# Editing a minibinder against a probable Blastopirellula ferredoxin

Target, a probable ferredoxin from Blastopirellula (possibly one domain of it): MPNWVRVAAISEVPADGGLERVVAGRIIGLFCVDDRYFAIDGICAHQGGPVGKGGICGAIVTCPWHGWQYDVTSGKHELSEIRQQTFPVERRGDDLFVDMEERS

Starting design, a 77-residue minibinder: QEFEFFDDDDDENIVRAEFERLKDENDDSELYRMTFYDKDGKPRGAVLYDKGKDEIRPHPEHLRPYVKLFKKLIKQQ

A model of the two together, with the target as the first chain:
Amino acid sequence: MPNWVRVAAISEVPADGGLERVVAGRIIGLFCVDDRYFAIDGICAHQGGPVGKGGICGAIVTCPWHGWQYDVTSGKHELSEIRQQTFPVERRGDDLFVDMEERS
Amino acid sequence: QEFEFFDDDDDENIVRAEFERLKDENDDSELYRMTFYDKDGKPRGAVLYDKGKDEIRPHPEHLRPYVKLFKKLIKQQ
């Protein structure tokens, strides 16, 4: 069953970086790419850096700690098979909702 | 934002930590992030603490033993 949670107004998501949010006790990074919105685990798989505070170029976010880069549309690390978990995002009016349901 | 300076002999050479409360208007969780730094100022990991659930999430796992100090610092707030 989906677990949609309101996470932000669309206006809060920066054009050149991410928005870090705490959602259902988890840290999530929110990003805008070509007017589409994406959510990934905000805790870098490398050593826990704040991916949601990273700068973004195209679809690629760079973690501010050690420069690991992830495609926000898939969660995939650019240089390995490591992935940040991704979460579905819906725009509802001026608000963003994220499905926090666990997926296996 | 508070921090505690410490010197230890672990493999990561962690000598400093900072912690912060993560506040979000859309979430009532009392979540804290403790960030660990080596002697060169490089971040080497983080521990998340959800005070309401008394839940600790270390990144990476070897940071878990620092949790006693982390909880003590939060109680002093």

The site on the target included a hydrophobic patch at Val22 and Ile27, flanked by the charged Glu20 and Arg21 and by a loop at Ala24 and Gly25. It extended past Ile43 and Gly48 to Trp65 and His66, and also took in the helical Lys53 and a stretch near the N-terminus. The binder faced it mainly with strands and loops.

All structures and outcomes here were computed, and none was checked by experiment. Each mutant carried one edit and was compared with the template, the best design up to that point.

## Binder strands facing Val22, Ile27 and Trp65

K23I replaced a lysine in the binder's second strand that had no steady contact with the target. The edit was predicted to boost binding, and the mutant became the template.

Ile23 only grazed target Val22, but the contacts around it shifted. Binder Asp24 gave up its salt bridge to target Arg21 and moved its hydrogen bond from the backbone of Val22 to that of Ala24. Binder Asn26 bonded to the backbone of target Arg6, and binder Arg33 settled against target Ile27, while binder Asp27 left Val22. The benefit was probably indirect, arising from how the strand and adjoining loop sat.

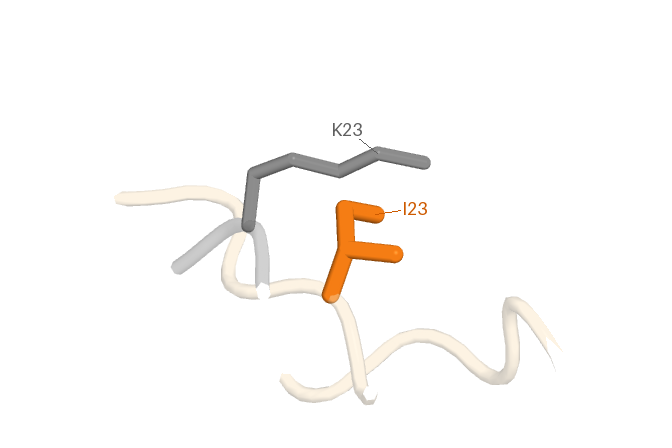
K23I in close-up, with the old side chain gray and the new one orange; target residues, blue in these views, are too distant to appear here. These views use one predicted model apiece and draw its polar contacts as dashes; the text goes by what most predictions agree on, which may be fewer bonds.

A46F put an aromatic ring on the fourth strand, where binder Ala46 had lightly brushed target Gln47, Gly48 and Trp65. The mutant scored below the template.

Phe46 did pack against Gly48 and Trp65, and binder Ile23 and Glu25 picked up contacts. However, binder Leu48 came off target Ile43, Arg33 came off Ile27, and Asp24 lost its bond to Ala24. The ring may have needed more room than was available, displacing the binder from contacts it already had.

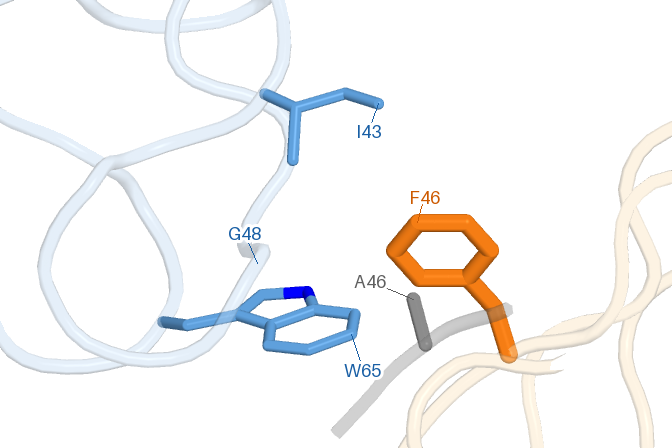
A46F, shown with target Ile43, Gly48 and Trp65.

R33L changed a third-strand arginine that formed a salt bridge with target Glu20 and rested on target Ile27, while lying close to the like charge of target Lys53. The result was a large predicted loss.

Leu33 could form no salt bridge and scarcely reached Ile27, and binder Leu31 lost its hold on target Val22 and Ile27 as well. Arginine seemed suited to this boundary between charged and nonpolar surface, offering a long stem for packing and a positive tip for Glu20. Those apparently outweighed any repulsion from Lys53.

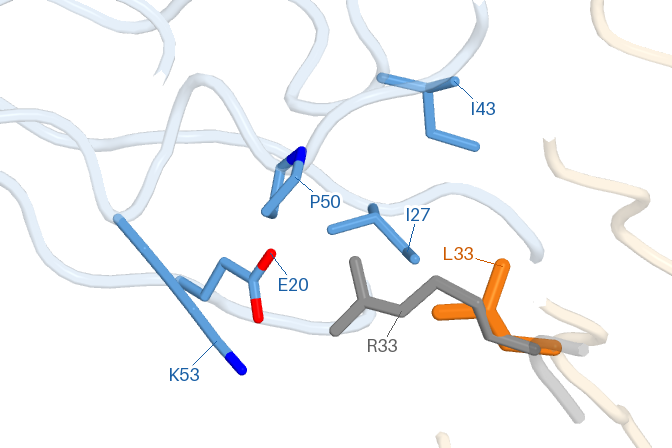
R33L amid target Glu20, Ile27, Ile43, Pro50 and Lys53.

## The binder's second strand

D24Q lengthened and neutralized binder Asp24, which lay against target Val22 and hydrogen-bonded to the backbone of Ala24. This mutant scored far below the template.

Gln24 kept the Val22 packing but bonded to the backbone of target Val23 instead, and binder Arg33 slipped off Ile27. Binder Glu25 gained a salt bridge to target Arg6 while approaching the like charge of target Glu12. A short carboxylate is a good acceptor for backbone NH groups, and the longer, neutral amide was probably a poorer match for this loop.

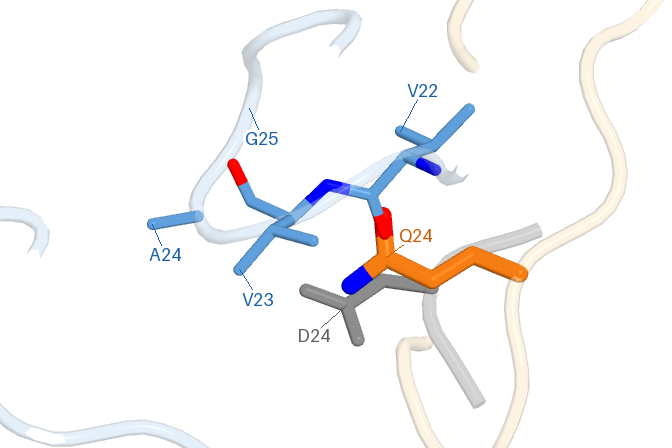
D24Q beside target Val22, Val23, Ala24 and Gly25.

D24E kept the charge of that same aspartate, which contacted target Val22 and Ala24, and added one methylene. It was predicted to diminish binding, though less severely than glutamine.

Glu24 packed on target Arg21 and Val22, formed a salt bridge with Arg21 and bonded to the Val22 backbone. The bond to Ala24 was gone. Retaining the charge may have limited the damage, but the extra length apparently drew the side chain away from a more useful partner.

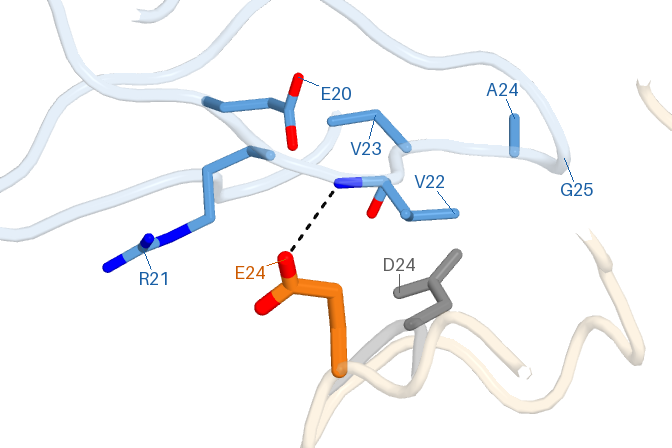
D24E along the target segment from Glu20 to Gly25.

E20M removed the charge from binder Glu20, which had formed a salt bridge with target Lys53. The model predicted that this would destabilize the complex.

Met20 found no lasting partner. Binder Arg33 also lost target Glu20 and Ile27, bonding instead to the Gly48 backbone, and binder Leu31 left Val22. The two salt bridges may have worked as a unit, with the binder's glutamate offsetting the positive charges of its own Arg33 and the target's Lys53.

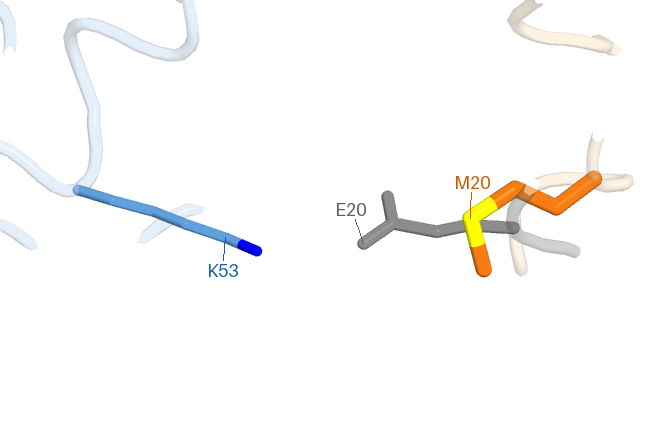
E20M with target Lys53.

## The sheet between target Gly25 and Trp65

A46R introduced a long, positive side chain at binder Ala46, which had only glancing contact with target Gln47, Gly48 and Trp65. The mutant fell far below the template.

The model could not place this binder with confidence, so no new contacts could be read from it. Together with the phenylalanine result, this suggested that the position had little tolerance for bulk.

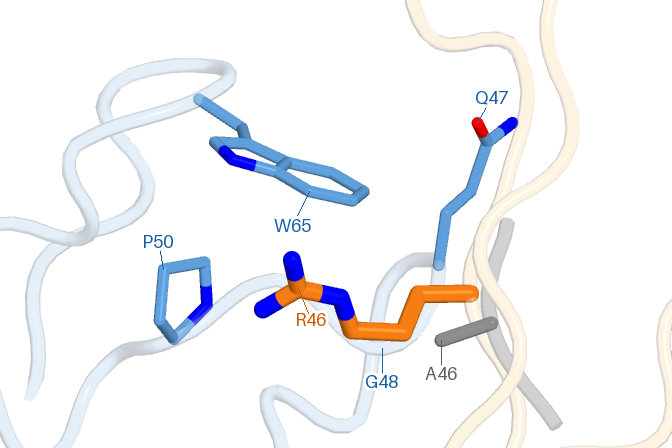
A46R with target Gln47, Gly48, Pro50 and Trp65.

D50E extended a fourth-strand aspartate that just reached target Gly25. A predicted loss followed.

Glu50 made the same marginal contact and nothing else changed, so the contacts did not explain the outcome.

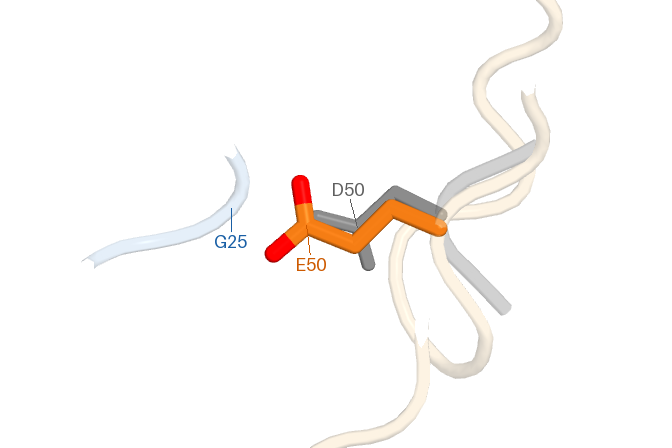
D50E near target Gly25.

T35S took a methyl group from binder Thr35, a third-strand residue that packed against target Trp65. The mutant scored above the template and replaced it, carrying K23I and T35S forward.

Ser35 still lay against Trp65. In addition, binder Pro43 now packed on target His66, and binder Ala46 on target Gly48. The smaller side chain plausibly let this part of the binder settle closer to the target.

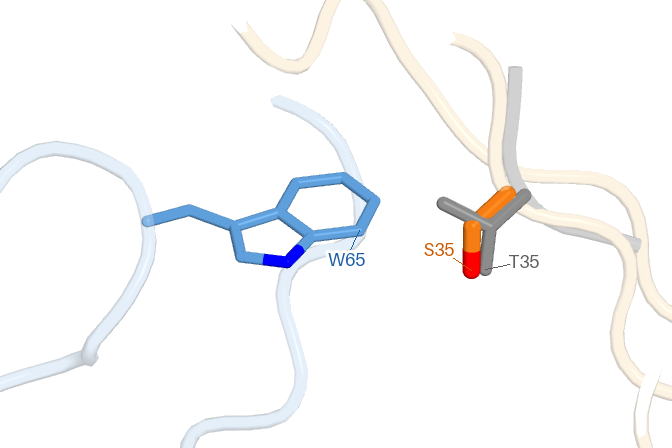
T35S against target Trp65.

## Binder loops and helix

E12K reversed the charge of binder Glu12, a loop residue without a steady target contact. The mutant scored about level with the template, and the edit was not kept.

Lys12 had no regular partner either. The only difference was that the binder's Glu20 drew near the target's Glu20. The charge at position 12 seemed to matter little.

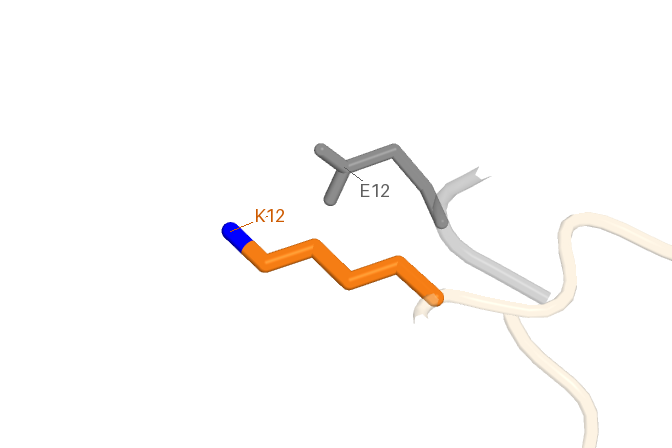
E12K, with no target residue near enough to draw.

N26E placed an acid in the loop after the second strand, where binder Asn26 had hydrogen-bonded to the backbone of target Arg6. It was predicted to stabilize the complex and joined K23I and T35S in the template.

Glu26 hydrogen-bonded to target Asn3 and packed on target Val5 and Ala24. Binder Asp24 also gained packing against Val23 and Ala24 and a further backbone hydrogen bond, to Gly25. The longer side chain probably bridged the target's N-terminal stretch and its Ala24 loop, helping Asp24 to seat more fully.

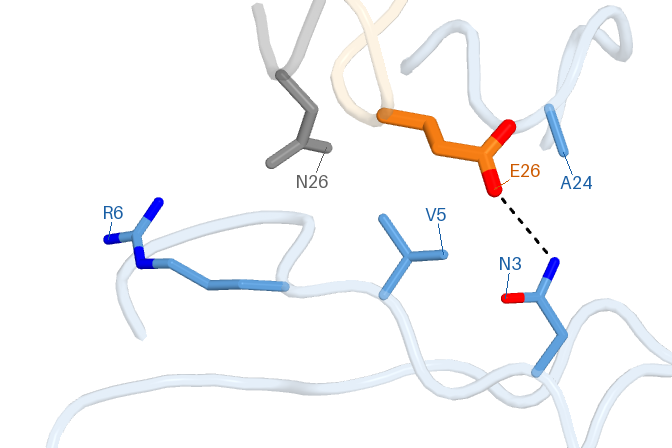
N26E among target Asn3, Val5, Arg6 and Ala24.

K75A trimmed a lysine in the binder's helix that had no persistent contact with the target. Predicted binding was essentially unchanged, and the template stayed as it was.

Ala75 was equally uninvolved, consistent with a position outside the interface.

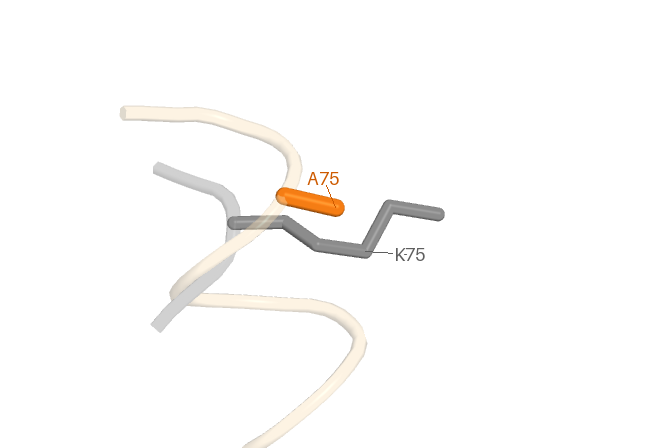
K75A, with no target residue within drawing range.

## Around the target's Val22 to Gly25 segment

D24N kept the size of binder Asp24 but removed its charge. By then the aspartate packed on target Val22, Val23 and Ala24 and bonded to the backbones of Ala24 and Gly25. The mutant scored below the template.

Asn24 contacted only Val22, through packing and a bond to its backbone. Binder Glu25 lost the packing and salt bridge it had in the template with target Arg21, along with its backbone pairing to Val22. Binder Asp27, Ser29 and Leu31 made new contacts at target Ala24 and Gly25, evidently without making up the difference. Size alone seemed insufficient, perhaps because asparagine replaces one accepting oxygen with a donor.

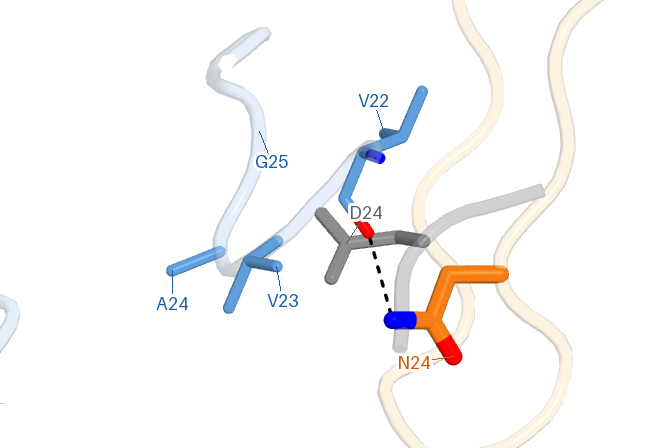
D24N next to target Val22, Val23, Ala24 and Gly25.

D50Y swapped binder Asp50, still only brushing target Gly25, for a large aromatic residue. The edit was predicted to diminish binding.

Tyr50 packed on Gly25 and bonded to its backbone, but binder Arg57 lost its own bond there. Binder Leu22 came off target Ile27 and Ala46 off Trp65, although Glu25 reached target Val7. Tyrosine appeared to trade away established contacts for new ones. Since glutamate had also scored lower, a short side chain may simply have fitted better here.

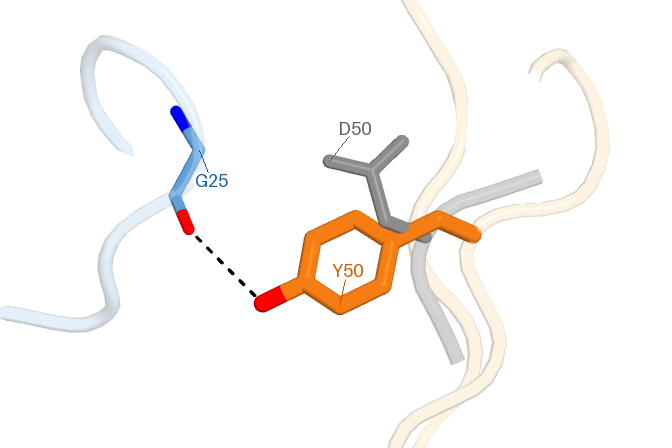
D50Y with target Gly25.

D24Q was tried again on the current template, where binder Asp24 contacted the whole target stretch from Val22 to Gly25. Once more, the predicted loss was large.

Gln24 packed on Val22 and Val23 and kept the Ala24 backbone bond, but lost the bond to Gly25. Binder Glu25 let go of target Arg21 and the Val22 backbone, as it had with asparagine. Changing either length or charge had been unfavorable, and changing both was worse, suggesting that the loop called for both properties.

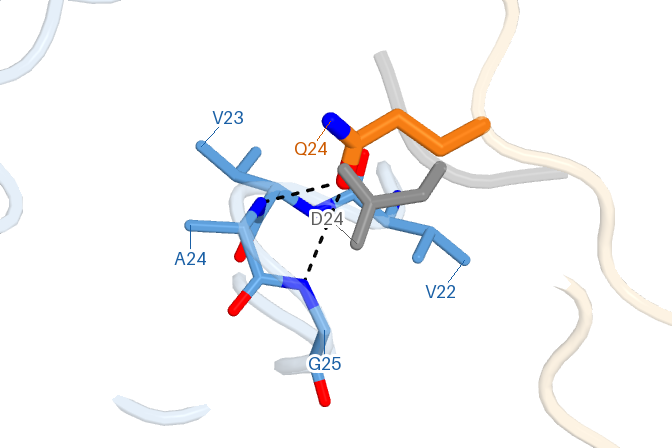
D24Q on this template, with target Val22, Val23, Ala24 and Gly25.

I23V shortened binder Ile23, which only skimmed target Val22, by one carbon. The mutant came in below the template.

Val23 of the binder made the same faint contact, leaving the difference unexplained. Both residues are β-branched and favor strands, so that property alone was unlikely to account for isoleucine's advantage.

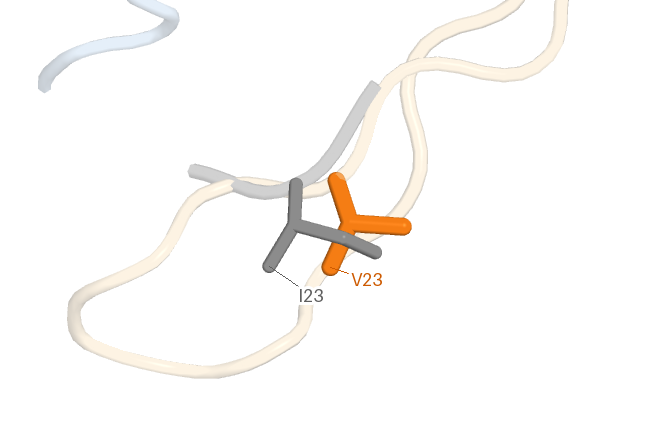
I23V, with no target residue close enough to show.

## What the target favored

The best design carried K23I, N26E and T35S. It scored far above the starting design, and its interface was predicted with confidence.

Final sequence: QEFEFFDDDDDENIVRAEFERLIDEEDDSELYRMSFYDKDGKPRGAVLYDKGKDEIRPHPEHLRPYVKLFKKLIKQQ

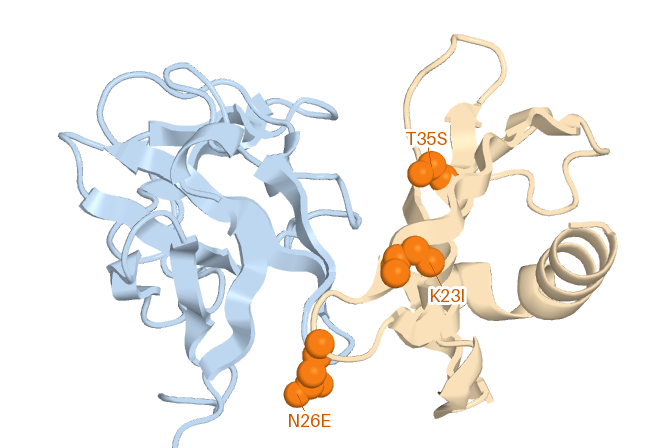
The whole final complex, with the target pale blue, the binder pale orange and the side chains that differ from the start as orange spheres.

The predictions favored a short acid at binder position 24, bonding to the backbone of target Ala24 and Gly25, with glutamate at 26 reaching target Asn3 and Val5. Between them, binder Glu25 paired with target Arg21 and the Val22 backbone. Isoleucine was preferred at 23 despite its minimal contact. The model also favored complementary charges, with binder Arg33 facing target Glu20 and binder Glu20 facing target Lys53.

Near target Trp65, small side chains did best: serine at binder position 35 and alanine at 46. Binder Leu22, Leu31 and Leu48 covered the nonpolar surface of target Val22, Ile27 and Ile43, while binder Pro43, Arg57 and His59 added contacts around it. These six were never edited, so their importance was inferred from the structures alone.

The predictions argued against lengthening or neutralizing binder Asp24, replacing either charged residue at 20 or 33 with a nonpolar one, and adding bulk at 46 or 50. Edits at 12 and 75, away from the interface, made no clear difference. Several mutants gained contacts at the edited residue yet scored lower, so a new contact had to be weighed against those it displaced.